# Substitutions in a minibinder against a Litoribrevibacter Sel1 repeat protein

The binder covers a mostly helical surface of a Sel1 repeat family protein from Litoribrevibacter, where aliphatic and aromatic side chains lie beside charged ones. The target sequence may represent one domain of that protein.

Target sequence: MRLFQFCADRGHVLASSVYGHILLFRGVSPWDKKQGVDYLSYAAEQGDAKAAYQMSELISEETFGLQGDEGRIFGYLLMAAKADHLLAQQKLLALVESGSVHRLADMNSTDKAFIKQLQSRHC

Starting binder, a two-helix design of 64 residues: MSERETREEREARIFRVMSKYSPELREIWDALFDAFEAEGGDPEADARALRLYDEVTRRIEAEV

Predicted complex (target, then binder):
């Protein structure tokens, strides 16, 4: 544990994902869980597919003090999908196809092209 | 090799050893994470993940 925390504090992406997960699911205090979310979100934003998907689930479930936010859920699912997380890709497409997410109009052209590529892959 | 290592030199060596094992750690962790996410929190799968985590930690500590 001390090695993973040491490396996570220095920006090691894998160490942040590992240590963040441990704090969230094995931690005993509200402080541990708050720190765990911070480490996990950092790893997600650095491209860790598992961390990004986990963040979307935690926000969706409003666990560990997180507030549900459709925009954040969509953003983390998109991050995970870009990193080849298959379940995230499926959930992202379901949100787009249901018409319950209006964020396509606000997305940049690269992200729109990515989503269209995912949609064609299912044909 | 009796030369004294500074605290900063020791910390840098620890980071290098951890980074050296990153590809192997990633592969093991991804496999554990997939089992955890796909099945939800099964106590037996969780216990297996903890044993593998401890084993990986021991391998790194042996190098450090």

All structures and changes in binding described here are computed, and none is measured. Each mutant is built on the running best and compared with it. Substitutions always refer to the binder.

## Contacts along the two helices

For the S22N+L50I mutant, predicted binding affinity declines. In the starting design, S22 on binder helix 1 hydrogen-bonds to target H12, and L50 on helix 2 lies against target R26. The mutant has no reliable docked arrangement, so its contacts cannot explain the decline.

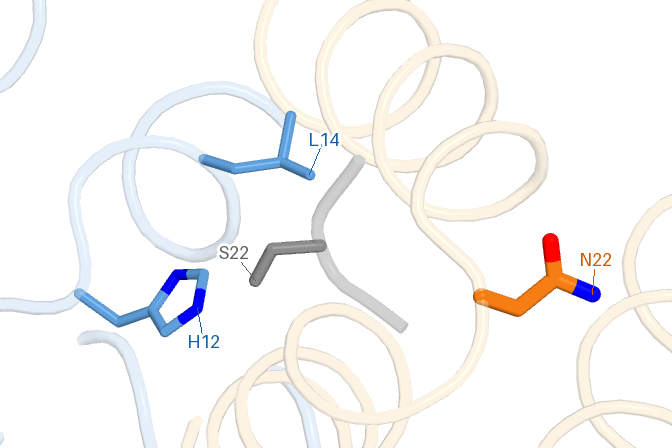
S22N overlaid on the earlier pose near target H12 and L14, with the old side chain in gray, the new one in orange and target residues in blue. In every panel, a dashed line is a polar contact in that particular model; a bond that most other predictions lack is treated as absent in the text.

Per the model, binding after E11R+S19A moves downward. Binder E11 touches target F6 and forms a salt bridge with R10, while binder S19 only grazes target H12. The mutant's placement is uncertain, but arginine at position 11 would plausibly turn attraction to R10 into repulsion.

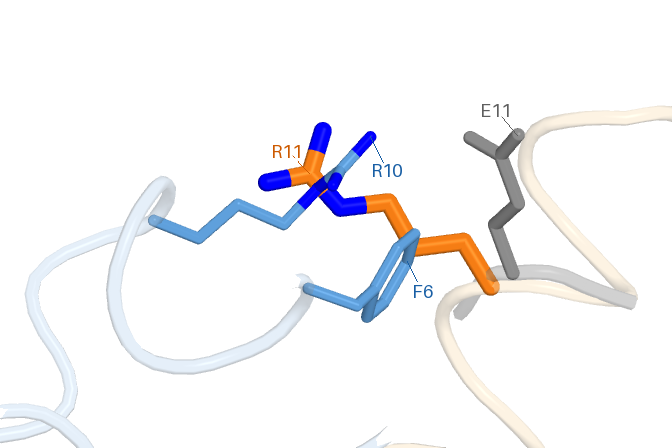
E11R overlaid on the earlier pose near target F6 and R10.

M18L+R26A yields a binder predicted to grip the target less firmly. Binder M18 rests on target F4 and C7, and binder R26 lies along target L14 and pairs with D48. Alanine cannot make that salt bridge, a possible cause, although no dependable pose emerges.

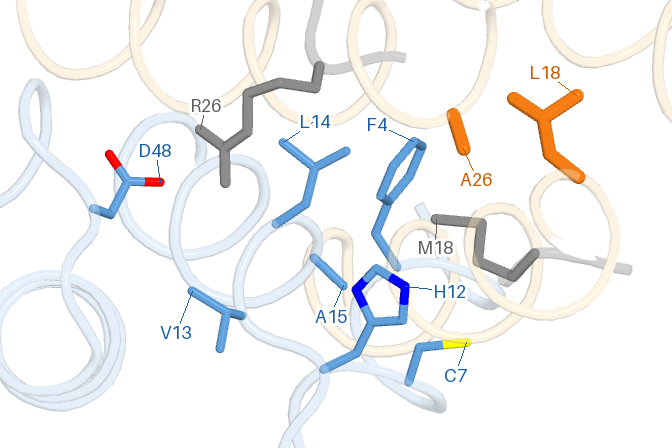
M18L+R26A overlaid on the earlier pose, with target F4, C7, L14 and D48 among the residues drawn.

Swapped into the running best, D30S+F33A+I60Q impairs modelled binding. Binder D30 contacts target K50, binder F33 covers target H21, K50 and Q54, and binder I60 meets target L3. The mutant cannot be placed confidently. It gives up a charge, a ring and a nonpolar side chain together, and any of these may matter.

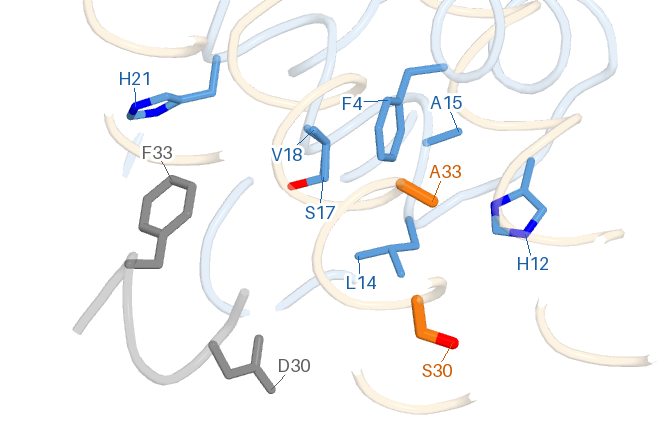
F33A+D30S overlaid on the earlier pose, with target L14, S17, V18 and H21 among the residues drawn.

The I14M+R26M+L50Y mutant is dropped, as it is predicted to bind worse. The original binder residues contact target L3 and F6 (I14), L14 and D48 (R26), and R26 (L50). Methionine at position 26 keeps a long chain but lacks the charge to pair with D48. With the pose unresolved, this remains only a candidate explanation.

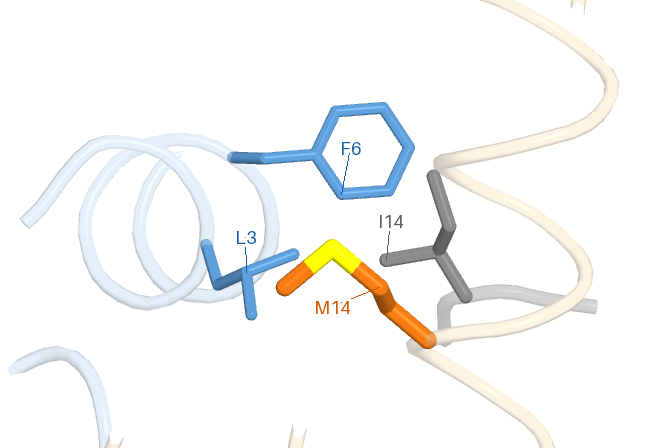
I14M overlaid on the earlier pose near target L3 and F6.

## The patch around target F4, C7 and R10

The computed consequence of M18H+T57N is weakened binding. Binder T57, on helix 2, only brushes target F4, whereas binder M18 sits against F4 and C7. Polar replacements may suit this nonpolar patch poorly, but the model offers no trustworthy pose to check.

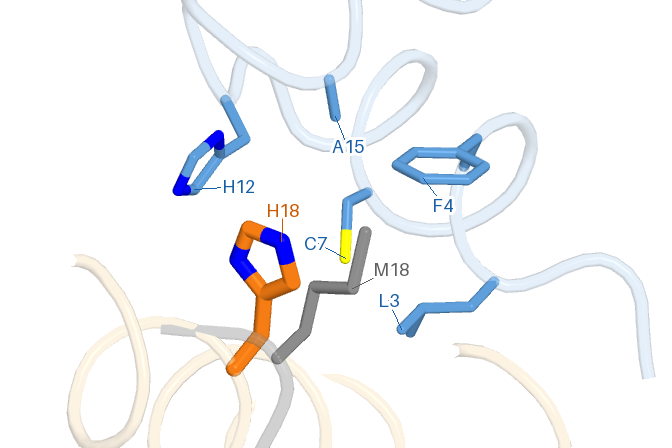
M18H with target L3, F4, C7, H12 and A15.

For E11Y+I60N, predicted affinity falls. Tyrosine lacks the charge with which binder E11 pairs with target R10, and asparagine is a polar substitute for binder I60 against target L3. Either could contribute, and the binding mode is again undetermined.

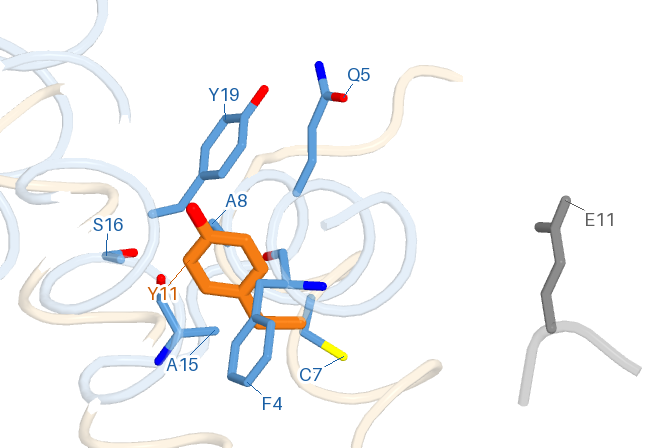
E11Y overlaid on the earlier pose, with target F4, Q5, C7 and A8 among the residues drawn.

In the model, binding after F15L+F36R moves sharply upward, and this mutant becomes the running best. Binder F15 lies on target R10 and H12, whereas the smaller leucine contacts C7 and R10. Farther along helix 1, arginine exchanges the packing of F36 against target H21 and F25 for a hydrogen bond to H21. Binder E37 also reaches target L87. A closer fit near C7 and a polar partner for H21 are both plausible causes, and the pair does not separate them.

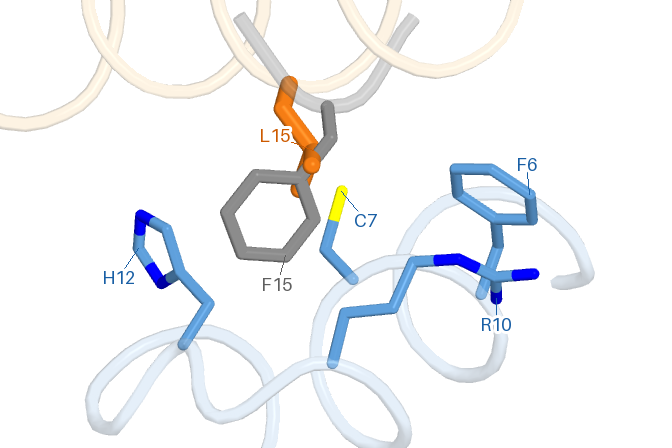
F15L with target F6, C7, R10 and H12.

## The surface around target H21 and K50

F33H+D46E yields a binder expected to grip more firmly, and both substitutions are carried forward. Histidine keeps the contact of binder F33 with target K50 but loses those with H21 and Q54. On helix 2, D46 has no steady partner in the running best, and glutamate just reaches target R26. Binder S19 takes over the hydrogen bond to target H12 from S22, while binder I28 and R36 settle against target V18 and H21, respectively. Binder D30 and E37 each lose packing. The gain may reflect this wider adjustment, since the substituted residues explain little.

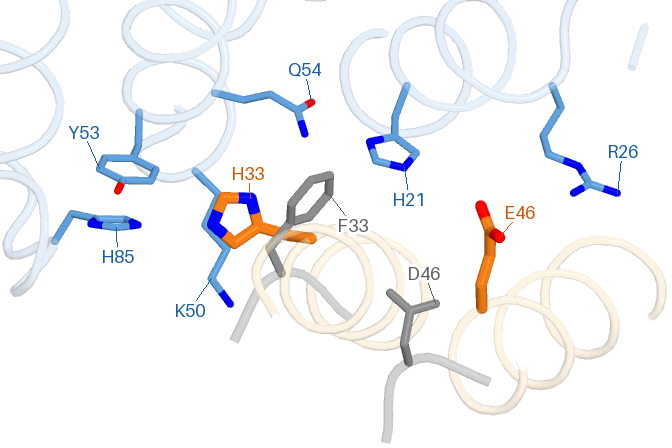
F33H+D46E with target H21, R26, K50, Y53, Q54 and H85.

Introduced into the running best, W29Y+L32D impairs predicted binding. Binder W29 fills a site formed by target L14, S17, V18, H21, L40, D48, K50 and A51, and hydrogen-bonds to D48. Tyrosine retains only S17, V18 and K50. Aspartate trades the packing of binder L32 on target H21 and I22 for a hydrogen bond to H21, and the salt bridge from binder D30 to target K50 disappears. The new polar contact appears to be poor compensation for these losses.

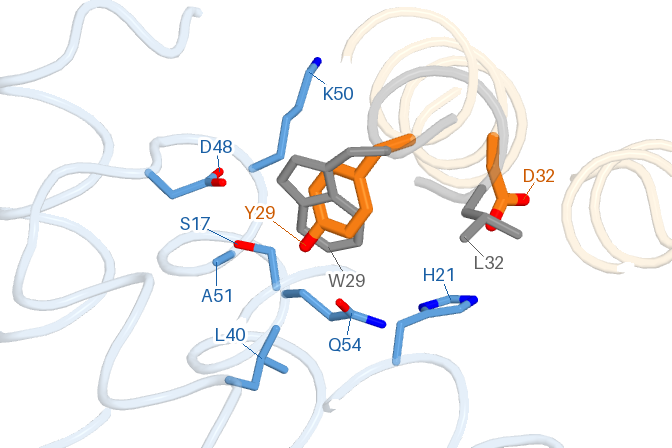
W29Y+L32D with target S17, H21, L40, D48, K50, A51 and Q54.

The S19G+D30Q mutant is set aside, with a far worse binding prediction. Glycine loses the hydrogen bond from binder S19 to target H12 and may also loosen helix 1. Neutral glutamine only skims target K50, where binder D30 makes a salt bridge. Binder I28 and R36 lose packing as well, suggesting that the disturbance spreads along the helix.

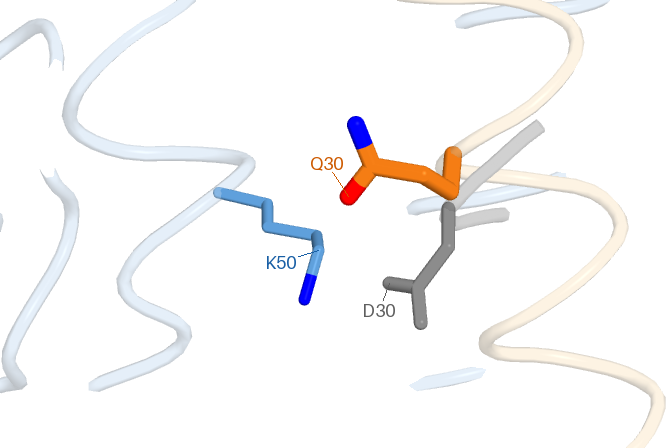
D30Q with target K50.

## The flanks of the interface

The modelled consequence of M18F+L50A is greatly weakened binding. Phenylalanine keeps the contacts of binder M18 with target L3, F4, C7 and H12 and adds A15. Alanine gives up those of binder L50 with target I22 and R26. Binder L25 and I28 also pull away from target L14 and V18. The gap at position 50 may be responsible, or the rigid ring may displace helix 1 despite its added contact.

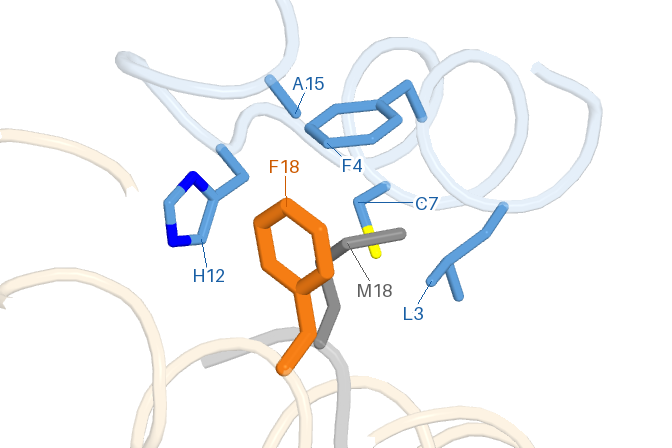
M18F with target L3, F4, C7, H12 and A15.

For L15R+R36V+L50R, computed affinity declines steeply. Binder L15 normally contacts target C7 and R10, binder R36 contacts target H21 and F25, and binder L50 contacts target I22 and R26. No convincing pose remains. Both new arginines would face target arginines, so repulsion is a reasonable inference, and valine may be too short to reach H21 and F25.

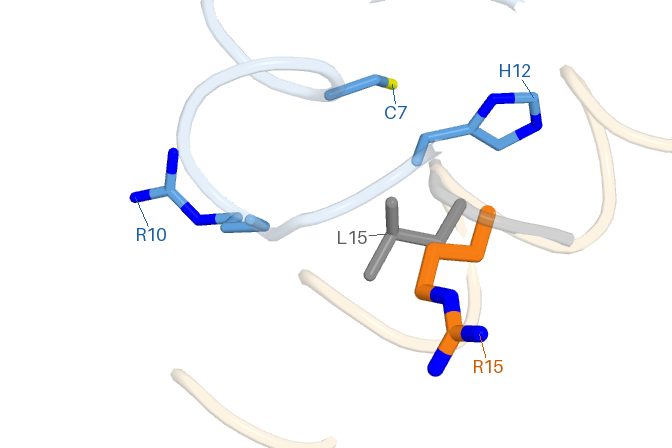
L15R overlaid on the earlier pose near target C7, R10 and H12.

According to the model, binding after E61K+V64A moves far downward. Binder E61, late in helix 2, and V64, in the terminal loop, both touch target L3. The mutant cannot be docked with confidence, and these peripheral contacts do not readily explain so large a change.

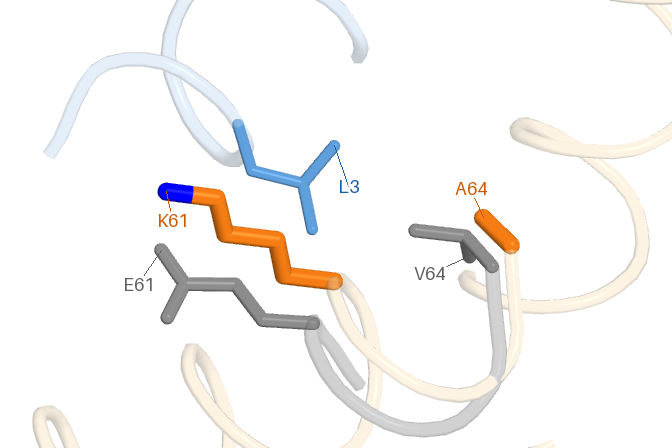
E61K+V64A with target L3.

## The central site and its rim

W29S+H33Y yields a binder predicted to grip about as firmly, and the running best is unchanged. Serine keeps only faint contacts in the site that binder W29 fills. Tyrosine, however, extends beyond the contact of H33 with target K50 to reach H21, A51 and Q54, and hydrogen-bonds to S17, including its backbone. Positions 29 and 33 are one helical turn apart, so the tyrosine probably compensates by occupying part of the vacated space.

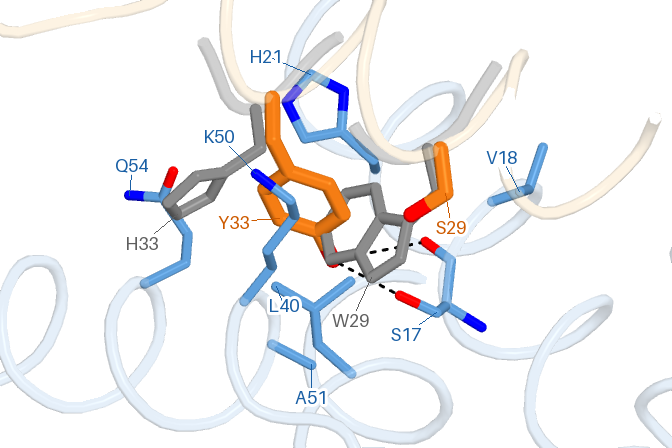
W29S+H33Y with target S17, V18, H21, L40, K50, A51 and Q54.

Placed in the running best, S22T+E46M+E61K leaves modelled binding essentially unaltered and is not retained. Threonine grazes target L14 as serine does, the faint contact at position 46 shifts from target R26 to H21, and lysine loosens the contact with target L3. Binder R36 leaves target H21 for Q54 and salt bridges with target E57 and E61, while binder L50 loses target I22. These changes may cancel. E61K is tolerated here, so it need not be the cause of the decline seen with V64A.

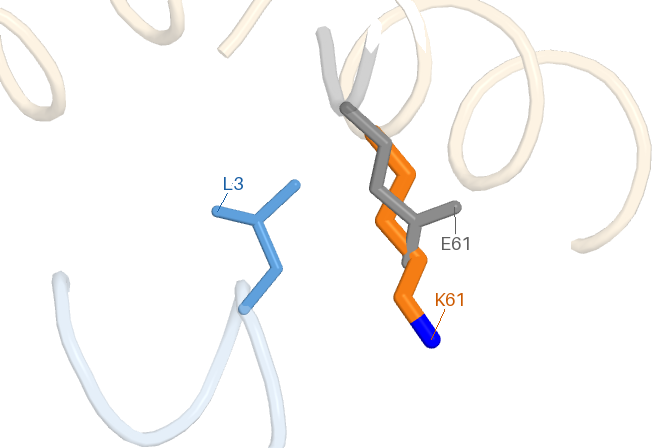
E61K with target L3.

The P23G+H33F+D54E mutant is kept as the running best, being predicted to bind better. Restored phenylalanine at position 33 contacts target Y53 as well as K50. Binder positions 23 and 54 make no steady target contact before or after. Binder T57 gains target L3, while binder S19 loses its hydrogen bond to target H12 and binder E37 leaves target Y53. The added aromatic packing may help, but so may the removal of proline from helix 1.

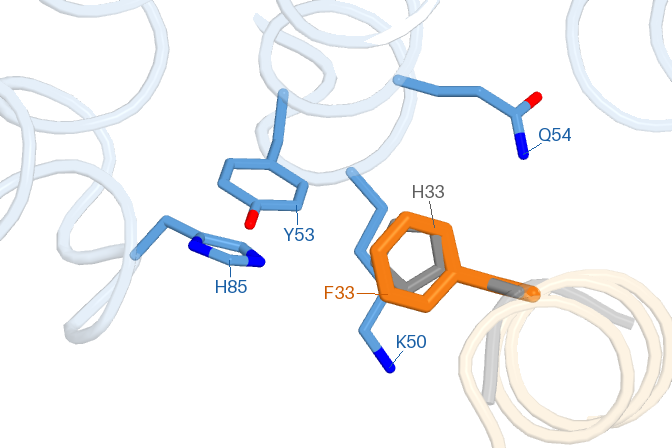
H33F with target K50, Y53, Q54 and H85.

The predicted consequence of L32Q+R36Y is much weaker binding. Glutamine replaces the packing of binder L32 on target H21 and I22 with a hydrogen bond to H21. Tyrosine keeps the contact of binder R36 with target F25 but not H21, and binder W29 withdraws from target L40 and A51. As with L32D, binder I28 loses target V18, which suggests that a polar residue at position 32 unsettles nearby packing. Neither substitution at that position is tested alone.

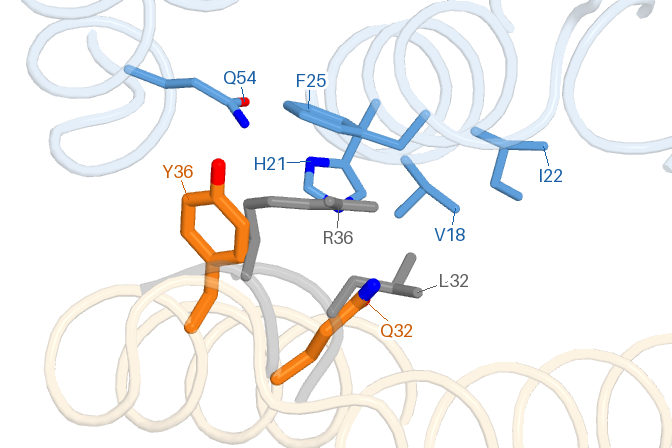
R36Y+L32Q with target V18, H21, I22, F25 and Q54.

For I14M+I28V, expected affinity decreases. Methionine keeps the contact of binder I14 with target F6 but exchanges M1 for L3, and valine still meets target V18. On helix 2, binder T57 shifts from target L3 to F4, binder E61 leaves L3, and binder L50 leaves target I22. These conservative substitutions may therefore act by shifting the neighboring helix.

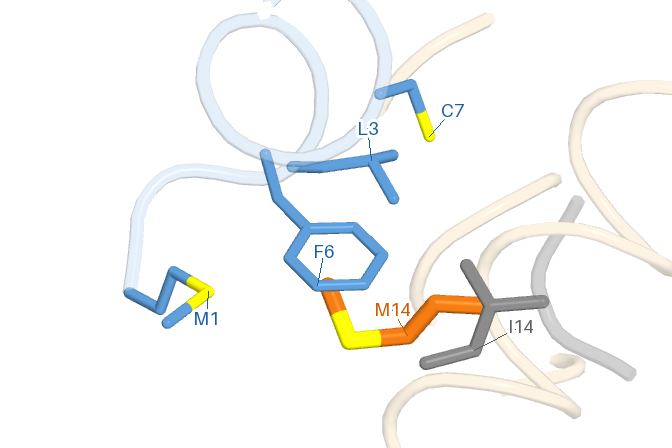
I14M with target M1, L3, F6 and C7.

## The resulting interface

The overall best design is the P23G+H33F+D54E mutant. It differs from the start by F15L+P23G+F36R+D46E+D54E, with position 33 back at phenylalanine. Its interface is modelled with confidence, and its predicted binding is far better than that of the starting design.

Final binder: MSERETREEREARILRVMSKYSGELREIWDALFDAREAEGGDPEAEARALRLYEEVTRRIEAEV

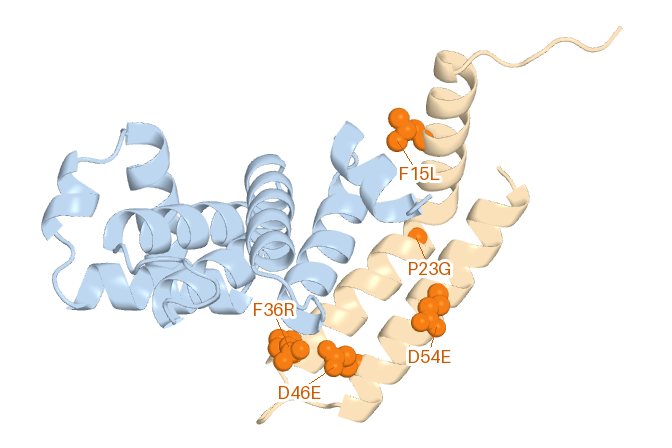
The final complex, with the target in pale blue, the binder in pale orange and side chains that differ from the start as orange spheres.

## What the target wants from a binder

The predictions favor a nonpolar binder face with charged residues placed opposite complementary target charges, although every mutant combines substitutions and individual preferences are inferred. Binder I14, L15 and M18 cover the target patch from M1 to H12, with aliphatic side chains favored. A large aromatic residue belongs in the site around target S17, V18 and K50: W29 supported by F33, or tyrosine at 33 when position 29 is small. Binder I28, L32, L50 and Y53 supply nonpolar packing around target V18 and I22, and I60 covers target L3.

Among charged positions, the predictions favor binder E11 opposite target R10, binder R26 opposite target D48, and binder D30 opposite target K50. Arginine at binder position 36 suits the rim at target H21 and F25.

The predictions argue against removing those salt bridges, placing arginine opposite target R10 or R26, putting polar residues at binder positions 32 or 60, and shortening L50 to alanine. An added contact or hydrogen bond is not favored when surrounding packing is lost with it.